Q: A tryptophan sits on one strand of this site on the target, a transposase IS200-like domain-containing protein. What suits the surface around it?

The target: MPRQARLDASGTLHHVIIQGIERKKIVSYDQDRQDFVARMGTIALETETSVYAWALMTNHAHILLRSGPPGLSLYMRRLLSGYAVSYNRRHRRHGHLFQDRYKSIVCEEDSVTSQ

The starting minibinder: MDIEKILKVLLENAEILLSGKIITPRNLFEYPVPVGGAYMAPFNLKPIPEKDKEKLRKIFLKFAERVAKYLEEQ

Predicted complex (target, then binder):
């Protein structure tokens, strides 16, 4: 059964927004940043996801990506779960690191110029 | 926080991707880091065709504008 094309179809371009729970830090120092970026790239390779741009800030992140065959949900689950476990262990922290849901804005690859 | 610097770095990263440079987990830390540590991390094994570059450039600009809008609303 083919997946529906609306939200999580393969090849869809997304602007993803991730927020720390209660606006708390998700990055405290360079090791956290390196861990997040490494996971972002490694999981993108494994899932055939293309990451075109990203901004990682102290308490939130933005990612521009094109989802691969496994879809956006699987990519994000692997990224956020792996990072959260690693961050919590590194910082001797418990509980959720991120808000329950990431935000995703579907981006059109339209050729419509301002006409 | 310096929103203009973030926008500049995001657009510069977009131009690196559009130039066809191959970016892997090994070399992605060699690119500019803005306030908050923004990096590009695509696995681009061949250059984006020239005819498609303007489309992608518009999408990158819109992404950067959305990031700026979110930061202004904080």
């Amino acid at each position: 059964m083919p997946r529906q094309a609306r939200l999580d179809a393969s090849g869809t371009l997304h602007h993803v927004i991730i927020q720390g729970i209660e606006r708390k830090k998700i990055v405290s120092y360079d090791q956290d940043r390196q861990d997040f970026v490494a996971r972002m790239g490694t999981i993108a390779l494994e899932t055939e996801t293309s990451v075109y741009a990203w901004a990682l800030m102290t308490n939130h992140a933005h990612i521009l990506l094109r989802s691969g065959p496994p879809g956006l949900s699987l990519y994000m689950r692997r990224l956020l779960s792996g990072y959260a476990v690693s961050y919590n262990r590194r910082h001797r922290r418990h509980g959720h690191l991120f808000q329950d849901r990431y935000k995703s804005i579907v981006c059109e690859e339209d050729s419509v110029t301002s006409q | 926080m310096d929103i203009e610097k973030i926008l500049k770095v995001l657009l510069e990263n977009a131009e690196i991707l559009l130039s066809g440079k191959i970016i892997t987990p090994r070399n992605l830390f060699e690119y500019p880091v803005p306030v908050g540590g923004a990096y590009m991390a695509p696995f681009n094994l061949k250059p984006i065709p020239e005819k498609d570059k303007e489309k992608l450039r518009k999408i990158f600009l819109k992404f950067a504008e959305r990031v700026a809008k979110y930061l202004e609303e904080q």

A: Variants of the binder offer clues. All structures and binding effects here are predicted by computation, not measured at the bench.

Q: What about the binder mutations Phe29Leu and Ala41Leu?

A: Phe29 rests on target Gln34 and Val37, while Ala41 grazes target Met40, Val51 and Trp54. The pair is predicted to be harmless but no help, so the start remains the working design. Leu29 has no steady contact and Leu41 only brushes Trp54. New packing of binder Pro42 on target Tyr52 may offset the loss.

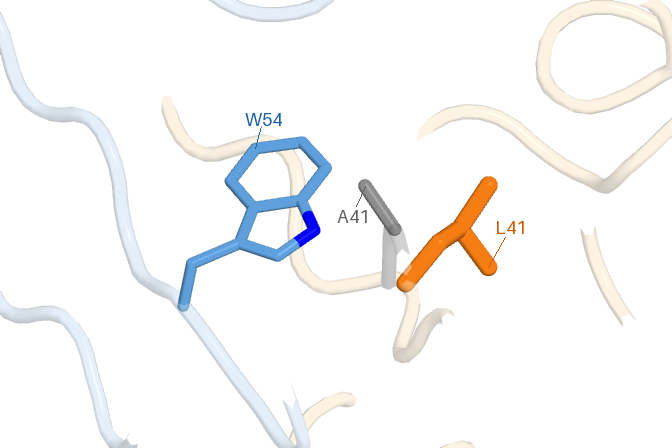
Ala41Leu near target Trp54, with the old side chain overlaid in gray, the new one orange and the target blue. Here and below, any dashes link polar atoms that lie close in one sampled model; a bond that most other predictions lack is treated as absent in the text.

Q: And Ala41Gly with Arg66Gln?

A: Ala41 lies on a binder strand, and Arg66 on a helix against target His15. Computed binding goes up, and both mutations join the working design. Gln66 still meets His15, while Gly41 and binder Phe43 gain backbone hydrogen bonds to target Trp54 and Tyr52, respectively. Removing the methyl group probably lets the strands pair closely, though neither mutation is tested alone.

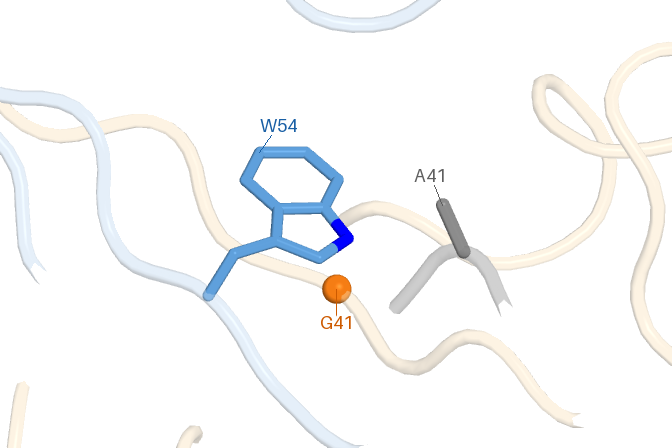
Ala41Gly beside target Trp54, with the old binder overlaid.

Q: What does Val67Tyr do?

A: Val67 packs against target His62. The variant underperforms in silico and is set aside. Tyrosine keeps that contact, reaches target Ala55 and hydrogen-bonds to target His60, but binder Ile59 loses target Glu109. The contacts don't clearly explain the decline.

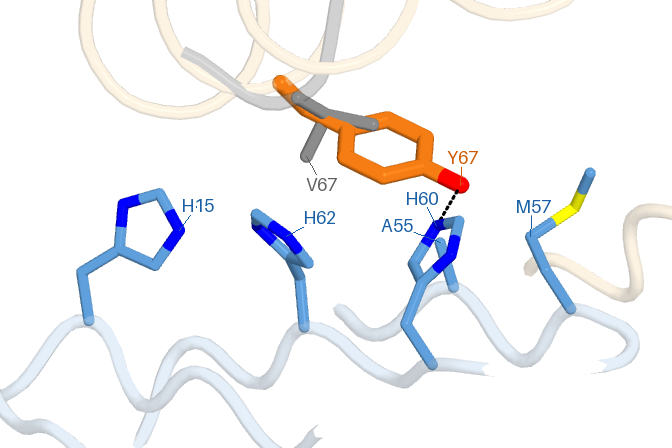
Val67Tyr among target Ala55, His60 and His62.

Q: How about Phe43Pro?

A: Besides its backbone bond, this loop residue touches target Val37, Met40, Gly41, Val51 and Trp54. Proline is predicted to be harmful, so Phe43 stays. The binder shifts, and Pro43 packs only on target Tyr52. Proline lacks both the aromatic ring and a backbone NH to donate, and either loss could matter.

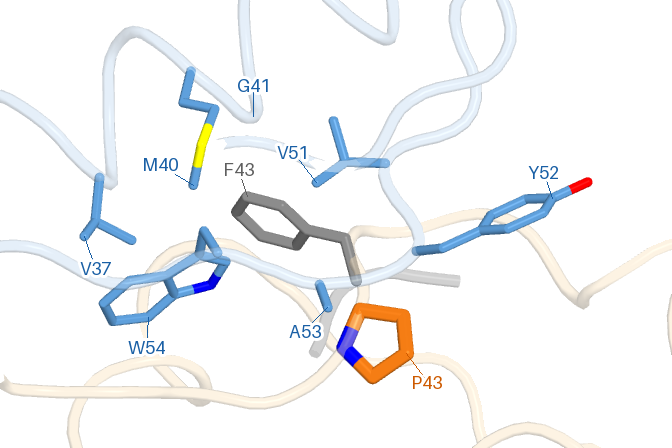
Phe43Pro with target Val37, Val51, Tyr52 and Trp54.

Q: What happens with Leu17Val and Ala38Val?

A: In the working design, Leu17 contacts target Tyr52 and Ala38 contacts target Met57. This variant outperforms it in silico, and both mutations are kept. Val17 only skims Tyr52, Val38 stays on Met57, and the binder's Pro42 backbone gains a hydrogen bond to target Trp54. Valine suits strands and may steady position 38, but the credit can't be divided.

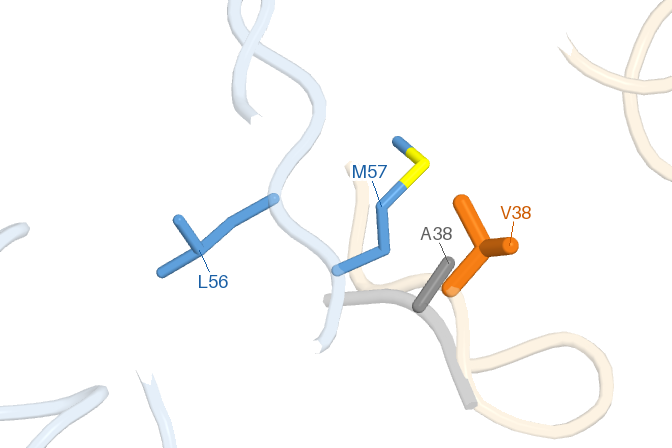
Ala38Val beside target Leu56 and Met57.

Q: And Leu45Trp?

A: The binder's Leu45 reaches from a loop to the target's helical Ala44 and Leu45. Computed binding goes down sharply, so leucine stays. No reliable binding pose emerges; the indole may be too bulky to fit against this helix.

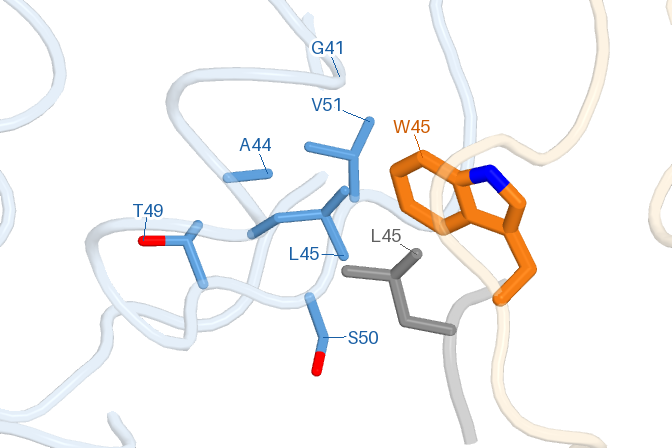
Binder Leu45Trp near target Gly41, Ala44 and Leu45.

Q: What of Tyr39Leu with Tyr70Glu?

A: Tyr39 lies against target Arg33 and shares a backbone bond with target Leu56, while Tyr70 covers target Ile17 and His62. The variant underperforms badly in silico and is dropped. Leu39 keeps both contacts. Glu70 hydrogen-bonds to target His60 and His62 but leaves Ile17, and the binder shifts. Polar bonds may be a poor substitute for aromatic packing, though either mutation could be responsible.

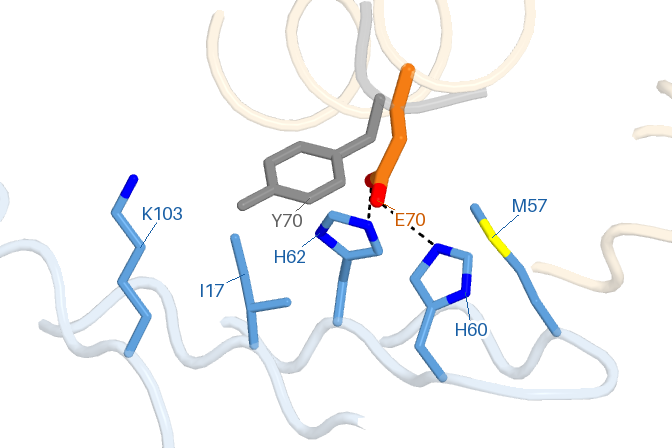
Tyr70Glu among target Ile17, His60 and His62.

Q: How does Gly41Phe fare?

A: Binder Gly41 bonds through its backbone to target Trp54. Phenylalanine is predicted to be very harmful, and glycine stays. The binder can't be placed with confidence, plausibly because the ring keeps the strands apart.

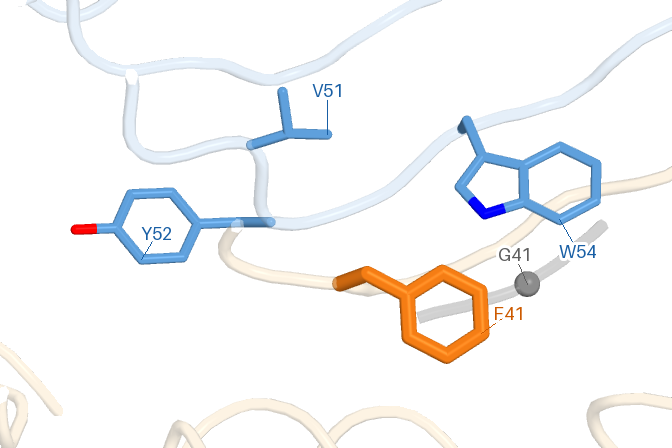
Gly41Phe laid onto the earlier pose, near target Val51, Tyr52 and Trp54.

Q: And Pro32Met?

A: Pro32 sits in a loop against target Trp54. The mutation is predicted to be helpful and enters the working design. Met32 keeps that contact, and binder Tyr39 gains a hydrogen bond to target Arg33, although binder Ile59 loses target Glu109. Flexible, sulfur-bearing methionine may fit the indole better.

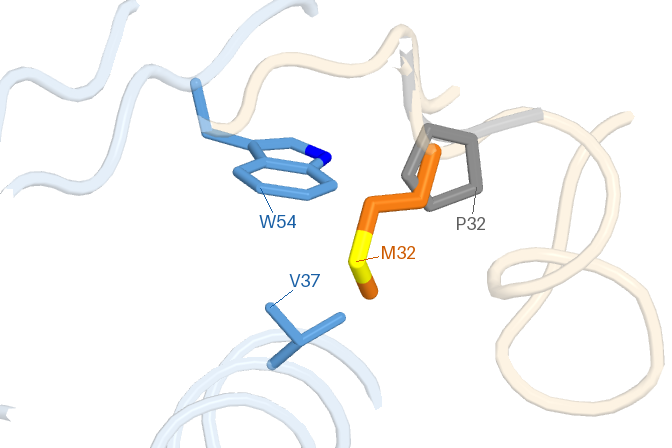
Pro32Met beside target Val37 and Trp54.

Q: What about Gly41Asp with Leu56Pro?

A: Binder Gly41 pairs with target Trp54, and binder Leu56 leans on target Tyr52. Computed binding goes down steeply, and neither mutation is kept. There is no dependable pose. Aspartate could crowd the paired strands, proline could disrupt its helix, or both.

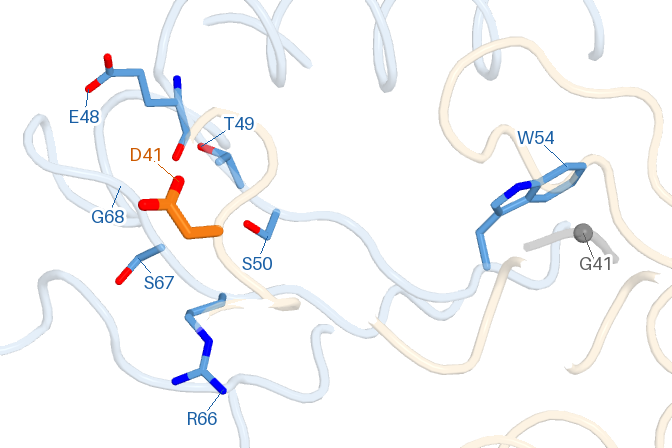
Gly41Asp laid onto the earlier pose, with target Thr49, Ser50 and Trp54.

Q: Met32Ser with Phe43Trp?

A: Met32 touches target Trp54, while Phe43 now nestles against target Gly41, Ala44 and Val51. The variant greatly underperforms in silico and is discarded. Its placement is uncertain, but serine may offer too little nonpolar surface, or tryptophan too much bulk.

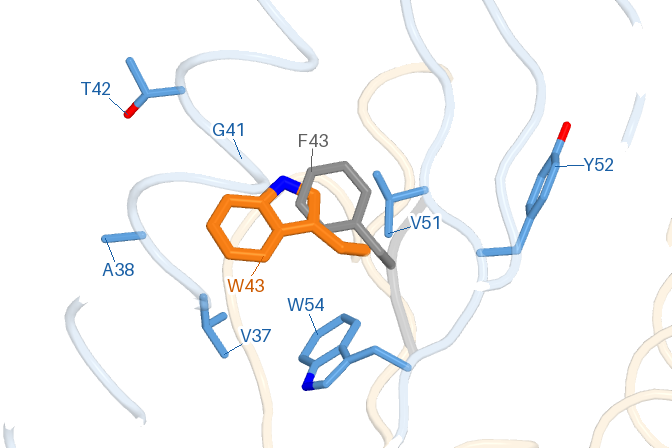
Phe43Trp among target Gly41, Val51, Tyr52 and Trp54.

Q: What comes of Tyr39Leu with Phe63Leu?

A: Tyr39 packs on and hydrogen-bonds to target Arg33. Phe63 extends from a helix onto target His15, Ala53, His62, Ile63 and Leu64. The pair is predicted to be very harmful, so both aromatics stay. Leu39 loses the Arg33 hydrogen bond while adding contact with target Trp54, and Leu63 no longer reaches Ala53 or Ile63. Either loss may contribute.

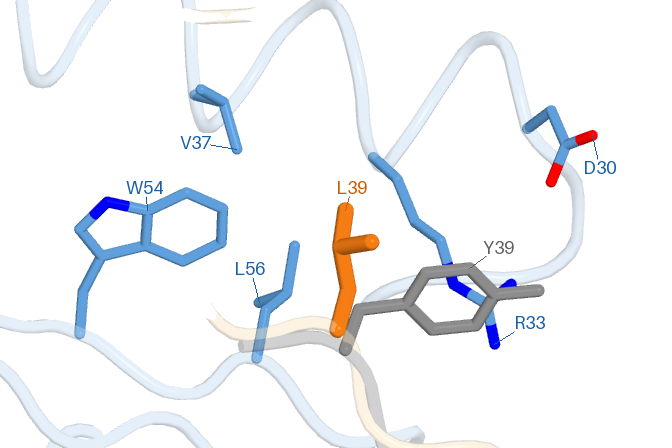
Tyr39Leu with target Arg33, Trp54 and Leu56.

Q: And Pro25Lys with Gly41Leu?

A: Pro25 rests on the target's helical Gly41 and Leu45, while the binder's own Gly41 pairs with target Trp54. Computed binding goes far down, leaving the working design unchanged. No trustworthy pose appears. Leucine at 41 seemed tolerable in place of alanine, but here it probably forfeits glycine's close pairing. The lysine may also hurt.

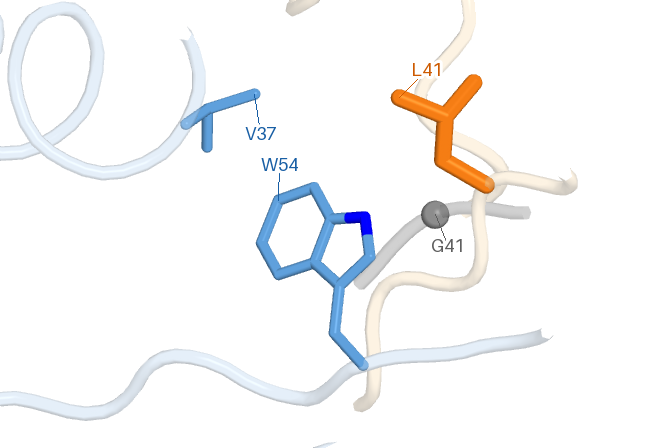
Gly41Leu near target Val37 and Trp54.

Q: How about Phe60Val with Phe63Asn?

A: Phe60 covers target Tyr52, Ala53 and Leu64, adjoining Phe63's patch. This variant underperforms severely in silico and isn't kept. Val60 hardly reaches Leu64, while Asn63 touches it and hydrogen-bonds to target His15. That bond apparently can't replace the packing of two rings.

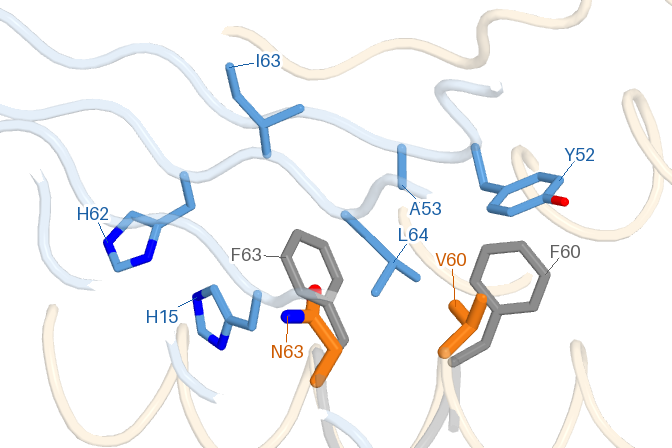
Phe60Val and Phe63Asn over target His15, Tyr52, Ala53 and Leu64.

Q: What about Phe60Leu with Phe63Leu?

A: These replace the same rings on the target's sheet. Computed binding again goes down sharply, and the phenylalanines remain. Leu60 grazes target Ala53 and Leu64, and Leu63 holds only target His15 and His62. Hydrophobicity alone seems insufficient; ring size and shape probably matter at one or both positions.

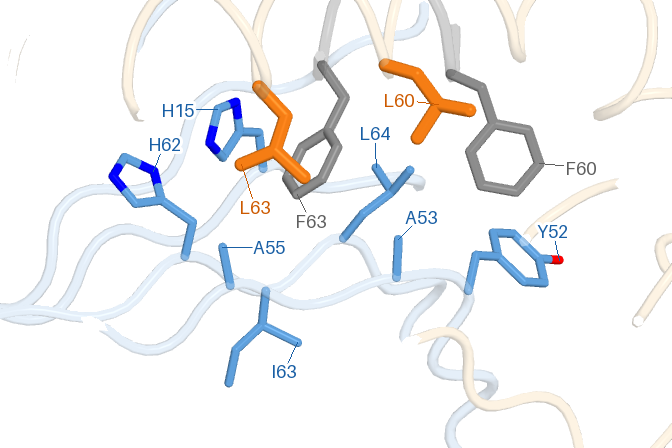
Phe60Leu and Phe63Leu over target His15, Ala53, His62 and Leu64.

Q: What does Pro42Leu do?

A: Pro42 lightly touches target Tyr52 and Trp54. Leucine is predicted to be very harmful, so proline stays. The variant has no convincing pose. Such faint contacts don't explain the loss, but proline may shape the backbone between its two hydrogen-bonded neighbors.

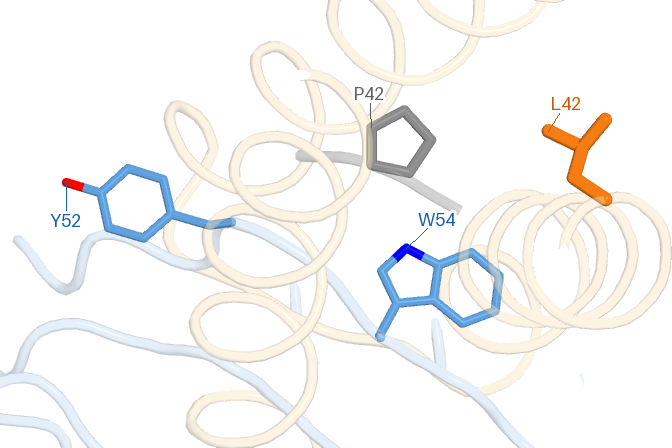
Pro42Leu laid onto the earlier pose, beside target Tyr52 and Trp54.

Q: And Met32His with Phe43Arg?

A: Met32 lies on target Trp54, and Phe43 on target Gly41, Ala44 and Val51. The variant underperforms by a wide margin in silico and is dropped. With no reliable pose the cause is uncertain, though more polar side chains probably suit these largely nonpolar surfaces poorly.

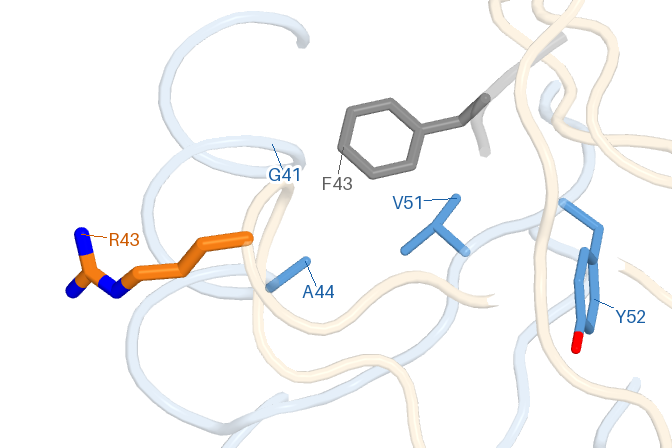
Phe43Arg among target Gly41, Ala44, Val51 and Tyr52.

Q: Which design comes out best?

A: The one carrying Leu17Val, Pro32Met, Ala38Val, Ala41Gly and Arg66Gln, which far outperforms the start in silico: MDIEKILKVLLENAEIVLSGKIITPRNLFEYMVPVGGVYMGPFNLKPIPEKDKEKLRKIFLKFAEQVAKYLEEQ

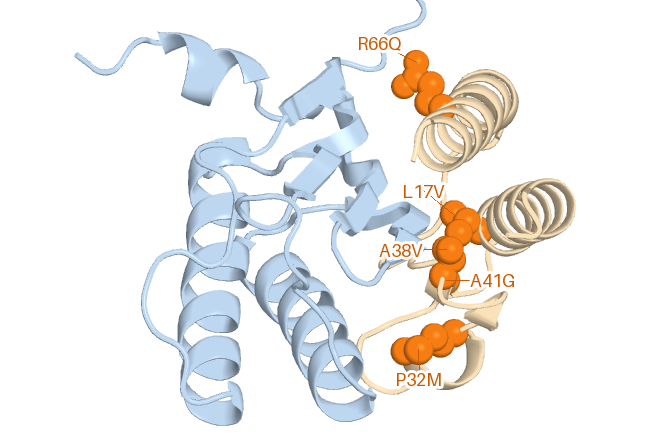
The final complex, with the target pale blue, the binder pale orange and the changed side chains as orange spheres.

Q: So what does this target want from a binder?

A: The predictions favor backbone pairing of binder residues 39, 41 and 43 with target Leu56, Trp54 and Tyr52, with glycine at 41 and proline at 42. Around that strand, they favor nonpolar binder side chains of fitting size: Met32 on the tryptophan, and Phe43 and Leu45 against the target's helix.

They also favor aromatic rings, with binder Phe60, Phe63 and Tyr70 across the target's sheet and Tyr39 at target Arg33, although that evidence comes from paired mutations. On the binder, they disfavor side chains at 41, proline at 43, extra bulk at 45 or 67, and trading broad aromatic packing for smaller or polar residues, even when new hydrogen bonds form.